Substitutions in a nanobody against YqfC

This site posed the problem of covering exposed strands and loops where greasy side chains lay among charged ones and bare backbone groups. A binder had to bury the nonpolar surface without stranding polar groups that were comfortable in water. The target was the sporulation protein YqfC from Carboxydocella, and the binder was a 115-residue nanobody.

Target sequence: MSWKNWRQNLNQILDLPRDVTLNLPKIIVSGQVQAILENHRGVVEYSPERVRFQLEKGQLLLKGKDLVLRGILPEEAVVEGWITGIEFLE

Starting nanobody: QVQLQESGGGLVQAGGSLRLSCAVSGITVSDAVMYWYRQAPGKQRELVAIIFSNGNTYYADSAKGRFTISRDNTKNTVYLQMDNLKPEDTAVYYCNARKGSDNYWGQGTQVTVSS

Backbone model:
Amino acid sequence: MSWKNWRQNLNQILDLPRDVTLNLPKIIVSGQVQAILENHRGVVEYSPERVRFQLEKGQLLLKGKDLVLRGILPEEAVVEGWITGIEFLE
Amino acid sequence: QVQLQESGGGLVQAGGSLRLSCAVSGITVSDAVMYWYRQAPGKQRELVAIIFSNGNTYYADSAKGRFTISRDNTKNTVYLQMDNLKPEDTAVYYCNARKGSDNYWGQGTQVTVSS
Repeated sequence: MSWKNWRQNLNQILDLPRDVTLNLPKIIVSGQVQAILENHRGVVEYSPERVRFQLEKGQLLLKGKDLVLRGILPEEAVVEGWITGIEFLE
Repeated sequence: QVQLQESGGGLVQAGGSLRLSCAVSGITVSDAVMYWYRQAPGKQRELVAIIFSNGNTYYADSAKGRFTISRDNTKNTVYLQMDNLKPEDTAVYYCNARKGSDNYWGQGTQVTVSS
């Protein structure tokens, strides 16, 4: 998918049935000290500087300092520390 | 097809030890990220330990210093050694395997720690 088509891609997501859209990954970041990731598919890398999550499609990378995984449920994780970057990866 | 079978649970006195096993078929444990979770009655399922495909490990705070995750690639089996058990460790313990976006669960094994 290209960047130029992002609005069309959003409309495709918004047209999906509700049970499909409820499984989309969601990240909630409070300041630079806490991130809550919902609907992940597991942790694939952890260090105090990098936490990487599998998603249904692609991955999500949290970069920072003194990162700790807290409150990890099977599909929900809380990461605390000093967050310096958030990247969606292919 | 992928199957995960936990064993080794049971009743143990506080301060005691148990070793849980998760026998895996259908995938190679060293190609997956392997997890132990636990669930006490009325509570959400919570992480205990992770062993990543490269062999690195991660432990929840409740498990650090008392529990050890390991694997035996020749038996395609993951273990959870639980030492200095406490009544609050009472739960059903589940093995979980994730490879890519695929997600497989075992049926669970009961651990009961009496005071």

All structures were predicted, and every effect came from comparing modelled interfaces, with nothing measured. Numbering ran sequentially along each chain rather than by an antibody scheme. Each mutant was built on and compared with the best design at that point, called the template. Substitutions always refer to the nanobody.

1. In this binder, S101D was predicted to reduce binding sharply. Ser101 in CDR3 had only grazed the target's Arg41, Gln54, Leu55 and Glu56, and with aspartate there the complex could no longer be placed reliably. A negative charge beside Glu56 may have been the trouble.

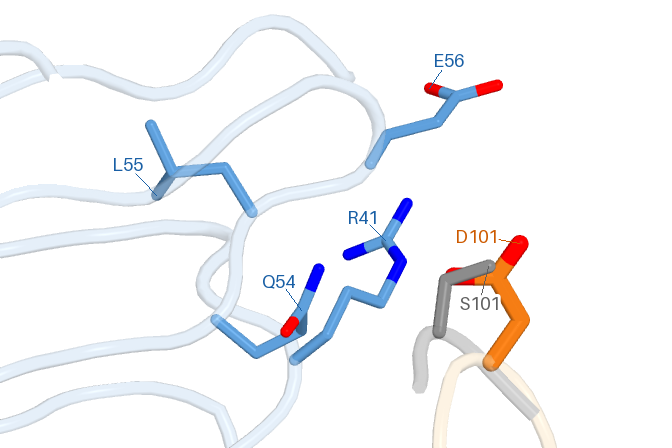
S101D beside target Arg41, Gln54, Leu55 and Glu56, with the old side chain gray, the new one orange and target residues blue, as in all close-ups. The close-ups each come from a single predicted structure, whose polar contacts are dashed; some don't hold up in repeat predictions, and the text doesn't count them.

2. F52L with S101A appeared highly detrimental to predicted binding, leaving no dependable binding mode. Phe52 in CDR2 had lain along the target strand from Val43 to Tyr46, whereas Ser101 made little contact. Losing the broad ring seemed the likelier cause, but this pair could not separate the two.

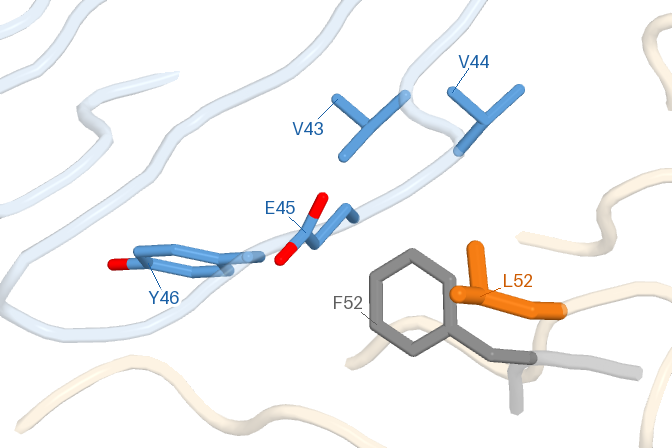
F52L with target Val43, Val44, Glu45 and Tyr46.

3. Y58F with S101N, compared with the template, was predicted to enhance affinity. Phe58 in CDR2 kept the packing on the target's Tyr46 and Leu69 but gave up tyrosine's hydrogen bond to the Leu69 backbone. Asn101 settled against target Glu56 and hydrogen-bonded to its backbone, which a neutral amide could do without charge repulsion. Neither could yet be credited alone, and both entered the template.

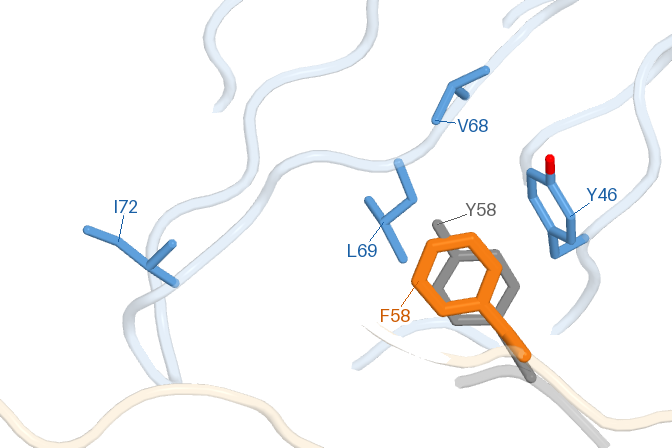
Y58F with target Tyr46, Val68, Leu69 and Ile72.

4. Relative to the template, S53E strengthened the modelled association. Neither serine nor glutamate at this CDR2 position made a persistent contact with the target, so the contacts did not explain the gain. Glu53 was carried forward.

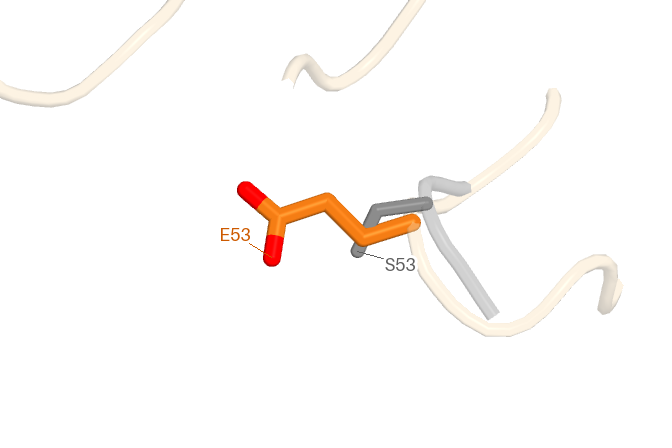
S53E, with no target residue near enough to be drawn.

5. Once V33I was in the sequence, expected affinity was lower. Val33 in CDR1 had brushed the target's Val43 and Val44. Isoleucine rested more fully on Val44, and the binder's Ile50 reached Val43, but Asn101 lost its packing on target Glu56. The extra bulk may have shifted the binder enough to cost more than it gained.

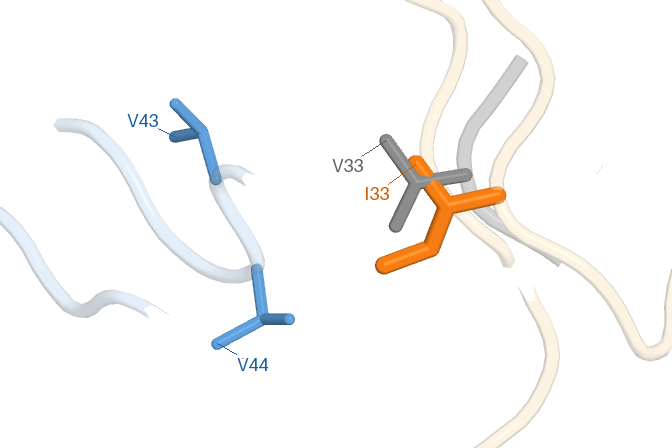
V33I with target Val43 and Val44.

6. The predicted grip of the Y35L and F58R mutant loosened drastically, and no credible complex emerged. Leucine could not supply the hydrogen bond from Tyr35 in CDR1 to the target's Val43 backbone. Arginine put a charge where Phe58 had covered target Tyr46 and Leu69. Either change could have been responsible.

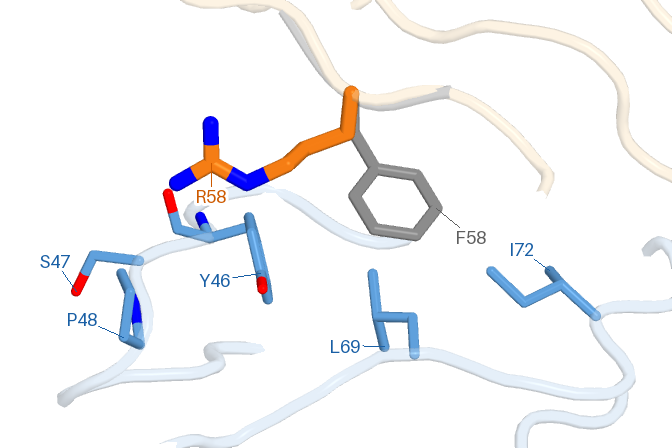
F58R overlaid on the template's pose, with target Tyr46, Leu69 and Ile72.

7. In this binder, R98Y greatly reduced computed binding. Arg98 in CDR3 had lain against the target's Arg41 and Gly42 and hydrogen-bonded to the backbones of Arg41 and Pro74. The tyrosine mutant found no trustworthy placement, perhaps because a wide, rigid ring could not fit where a flexible chain had.

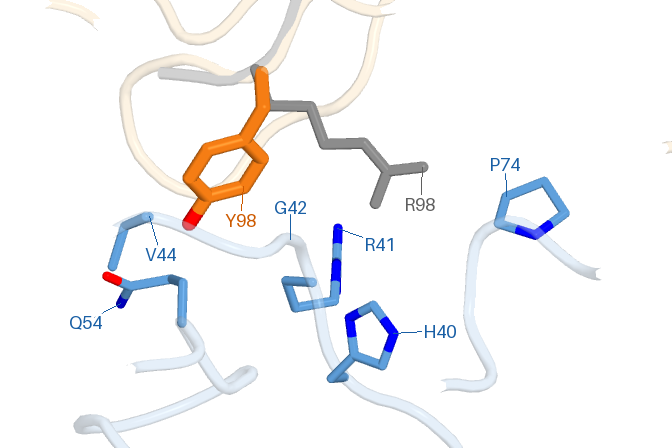
R98Y with target His40, Arg41, Gly42 and Pro74.

8. F52L with R98I appeared very damaging to modelled binding, and the docking became uncertain. The pair removed both the ring on the target's Val43 to Tyr46 stretch and the arginine beside target Arg41 and Gly42. With both changed, little could be concluded about isoleucine itself.

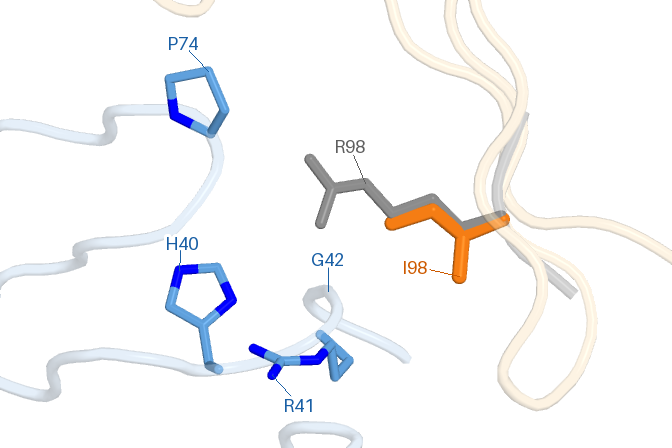
R98I overlaid on the template's pose, with target His40, Arg41, Gly42 and Pro74.

9. Y35K with G100V was predicted to cut affinity far below the template's, with no convincing bound arrangement. Lysine replaced the tyrosine that bonded to the target's Val43 backbone, possibly burying a charge. Valine added a branched side chain in CDR3, where Gly100 had skimmed target Arg41 and Gln54. Their shares of the loss were unresolved.

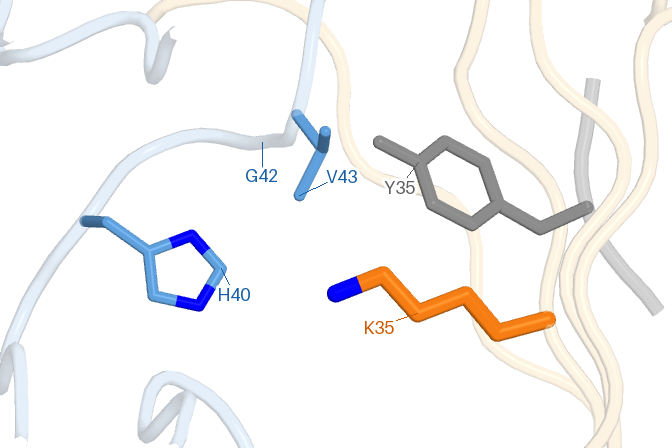
Y35K with target His40, Gly42 and Val43.

10. Relative to the template, R98Q severely weakened the computed association. Glutamine kept the hydrogen bond to the target's Arg41 backbone but lost the one to Pro74, along with the packing on Arg41 and Gly42. The framework shifted too: Leu47 traded its backbone pairing with target Ile72 for Gly71, and Tyr37 replaced Gln44 against target Leu73. The hydrogen bond to Arg41 was apparently not enough to hold this position.

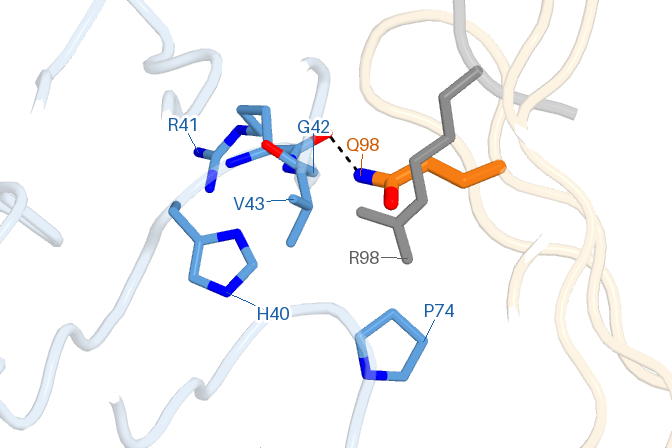
R98Q with target Arg41, Gly42, Val43 and Pro74.

11. Once F52L and G100L were in the sequence, predicted affinity was much lower. No reliable complex remained after the Phe52 ring was taken off the target strand and bulk was added near target Arg41 and Gln54. Every mutant containing F52L so far had fared badly, though always alongside another substitution.

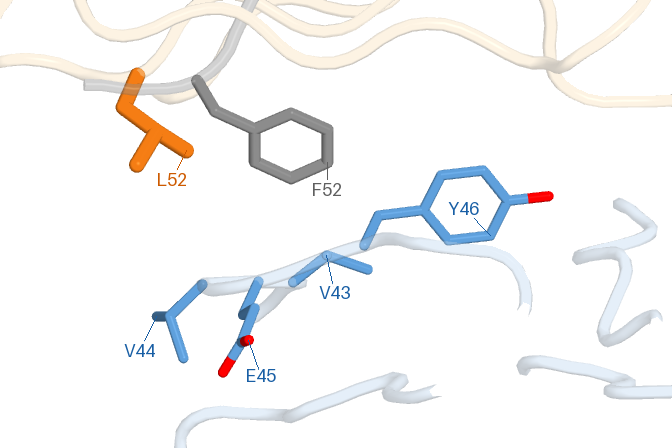
F52L with target Val43, Val44, Glu45 and Tyr46.

12. The modelled grip of the F52H mutant loosened greatly, and its position on the target became indeterminate. Histidine kept a flat aromatic ring, but a smaller and more polar one. Covering the target's Val43 to Tyr46 stretch therefore seemed to take more than aromaticity.

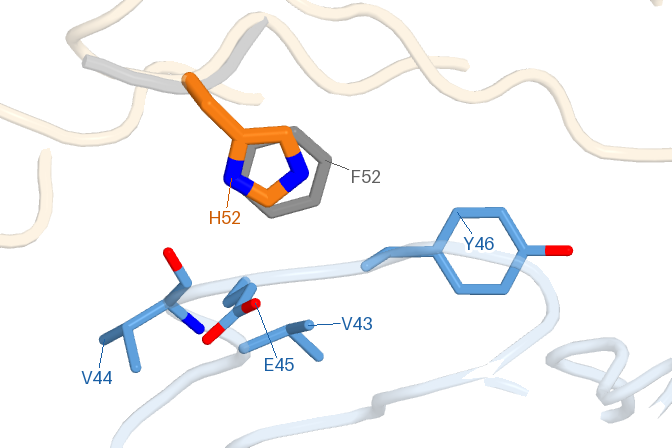
F52H overlaid on the template's pose, with target Val43, Val44, Glu45 and Tyr46.

13. In this binder, V33E with G100M was expected to reduce binding substantially. Glu33 leaned on the target's Val44 and the binder's Ile50 met Val43, while Met100 still only skimmed target Arg41 and Gln54. Meanwhile Leu47 lost its backbone pairing and packing with target Ile72, and Arg98 lost its hydrogen bond to Arg41. As with V33I, a larger residue at position 33 coincided with losses elsewhere, though methionine could have contributed.

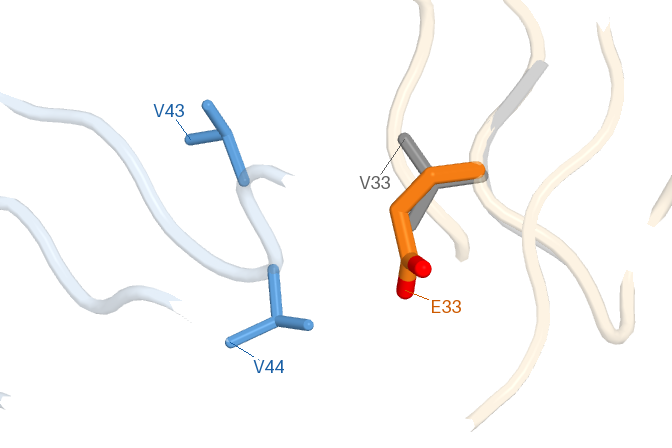
V33E with target Val43 and Val44.

14. R98L appeared beneficial to predicted binding. Leucine gave up arginine's hydrogen bonds but still packed on the target's Arg41 and Gly42, and it reached Gln54 as well. Elsewhere, Val33 closed onto target Val44, Phe58 reached Ile72, and the Asn101 backbone bonded to Arg41. This position probably rewarded snug aliphatic packing, which arginine's stem had offered but polar glutamine and bulky tyrosine had not. Removing a positive charge near target Arg41 may also have helped. Leu98 joined the template.

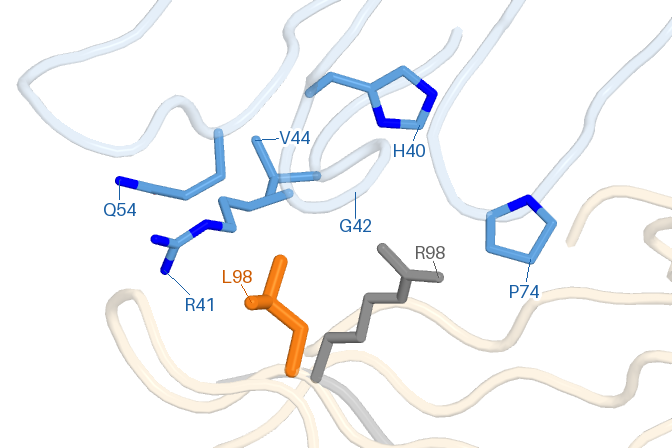
R98L with target Arg41, Gly42, Gln54 and Pro74.

15. F58M with N101D, compared with the template, was predicted to reduce affinity. Methionine held the target's Tyr46 and Leu69 but not Ile72. Asp101 kept the backbone bond to target Arg41 and rested on Gln54, yet lost the hydrogen bond to Gln54 and its hold on Glu56. Aspartate lacks asparagine's side-chain donor, and the result echoed S101D, although the two substitutions were not separated.

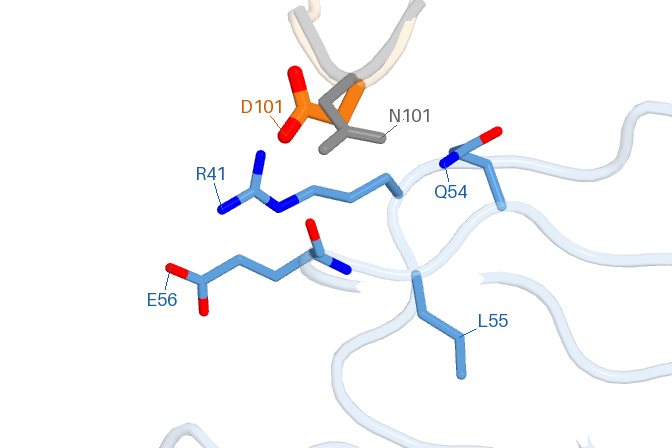
N101D with target Arg41, Gln54, Leu55 and Glu56.

16. Relative to the template, F52I greatly weakened the predicted association. Where phenylalanine had spanned the target's Val43 to Tyr46, isoleucine just brushed Val44. The interface rearranged: the binder's Tyr35 and Ile50 pressed on Val43 and Leu47 on Tyr46, while Val33, Tyr37 and Gln44 came off target Val44, Pro74 and Leu73, respectively. A nonpolar side chain without the ring's reach seemed insufficient.

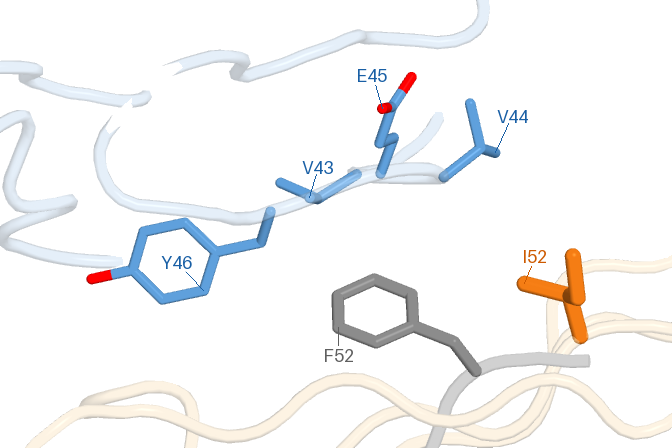
F52I with target Val43, Val44, Glu45 and Tyr46.

17. Once F58Y was in the sequence, computed affinity was essentially unchanged, and the template kept Phe58. Tyrosine still packed on the target's Tyr46 and Leu69, regaining the hydrogen bond to the Leu69 backbone while losing contact with Ile72. This even trade suggested that S101N had driven the gain in mutant 3, although the background had changed since then.

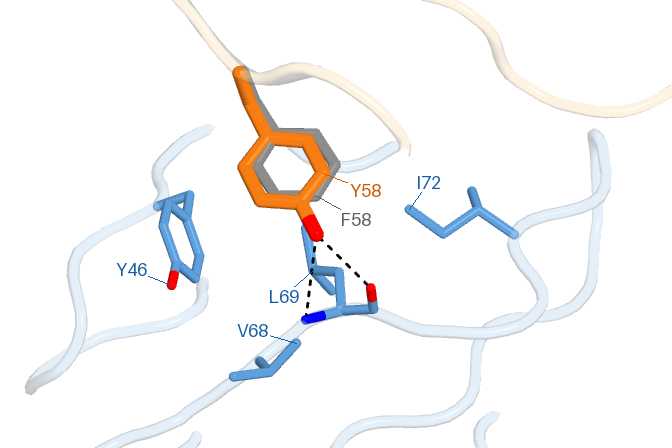
F58Y with target Tyr46, Val68, Leu69 and Ile72.

18. The expected grip of the F58L and L98D mutant loosened sharply, with no well-defined complex. Leucine offered less surface than Phe58 to the target's Tyr46, Leu69 and Ile72. Aspartate put a short, charged group where Leu98 had packed on target Arg41, Gly42 and Gln54. The nearby arginine evidently did not rescue the pair, but neither substitution could be blamed alone.

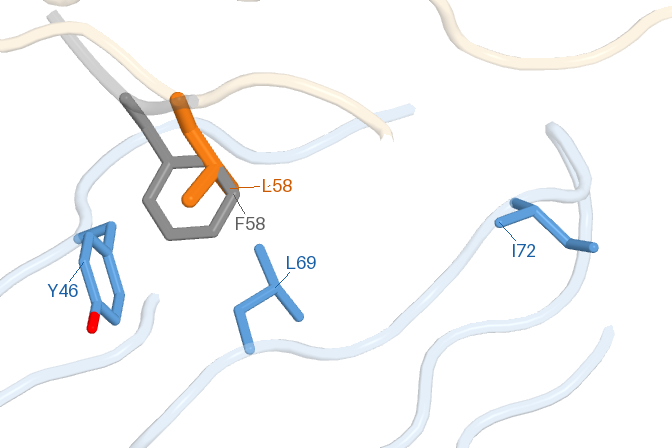
F58L with target Tyr46, Leu69 and Ile72.

19. In this binder, F52L on its own was predicted to reduce binding heavily. Leucine retained only Val44 from the target stretch that phenylalanine had covered, and the binder's Leu47 lost its backbone pairing with target Ile72. F52L could thus plausibly account for the earlier losses in pairs containing it, leaving S101A, R98I and G100L unjudged.

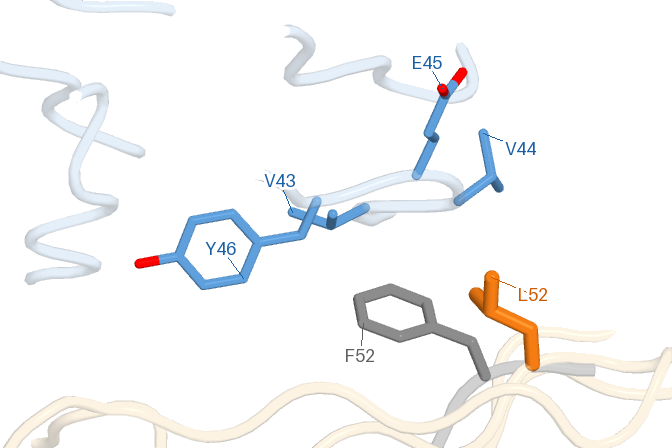
F52L with target Val43, Val44, Glu45 and Tyr46.

The best design overall was mutant 14, carrying S53E, Y58F, R98L and S101N. Its interface was modelled with confidence, and its predicted binding was far better than that of the starting nanobody.

Final sequence: QVQLQESGGGLVQAGGSLRLSCAVSGITVSDAVMYWYRQAPGKQRELVAIIFENGNTFYADSAKGRFTISRDNTKNTVYLQMDNLKPEDTAVYYCNALKGNDNYWGQGTQVTVSS

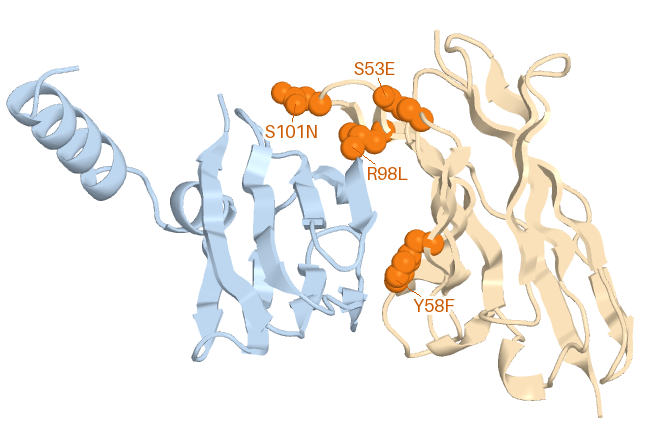
The final complex, with the target pale blue, the binder pale orange and side chains that differ from the start as orange spheres.

The predictions favored a broad, nonpolar ring at binder position 52, across the target's Val43 to Tyr46, and either phenylalanine or tyrosine at 58, over Tyr46 and Leu69. At 98 they preferred leucine against target Arg41, Gly42 and Gln54. At 101 they pointed to a neutral amide able to bond with target Gln54 and the Glu56 backbone. Valine suited position 33, and glutamate helped at 53 for no visible reason.

The best model also kept Tyr35 bonded to the target's Val43 backbone and Asn103 to the Arg41 backbone. Its framework held the target's Arg70 to Pro74 segment: Asp61 formed a salt bridge with Arg70, Leu47 paired backbones with Ile72, and Tyr37, Gln44, Arg45 and Trp105 covered Leu73 and Pro74. These framework residues were never varied, and Tyr35 and Gly100 were changed only in pairs, so their requirements stayed less certain. The predictions argued most clearly against leucine, isoleucine or histidine at 52, tyrosine or glutamine at 98, added bulk at 33, and aspartate at 101 beside the target's Glu56.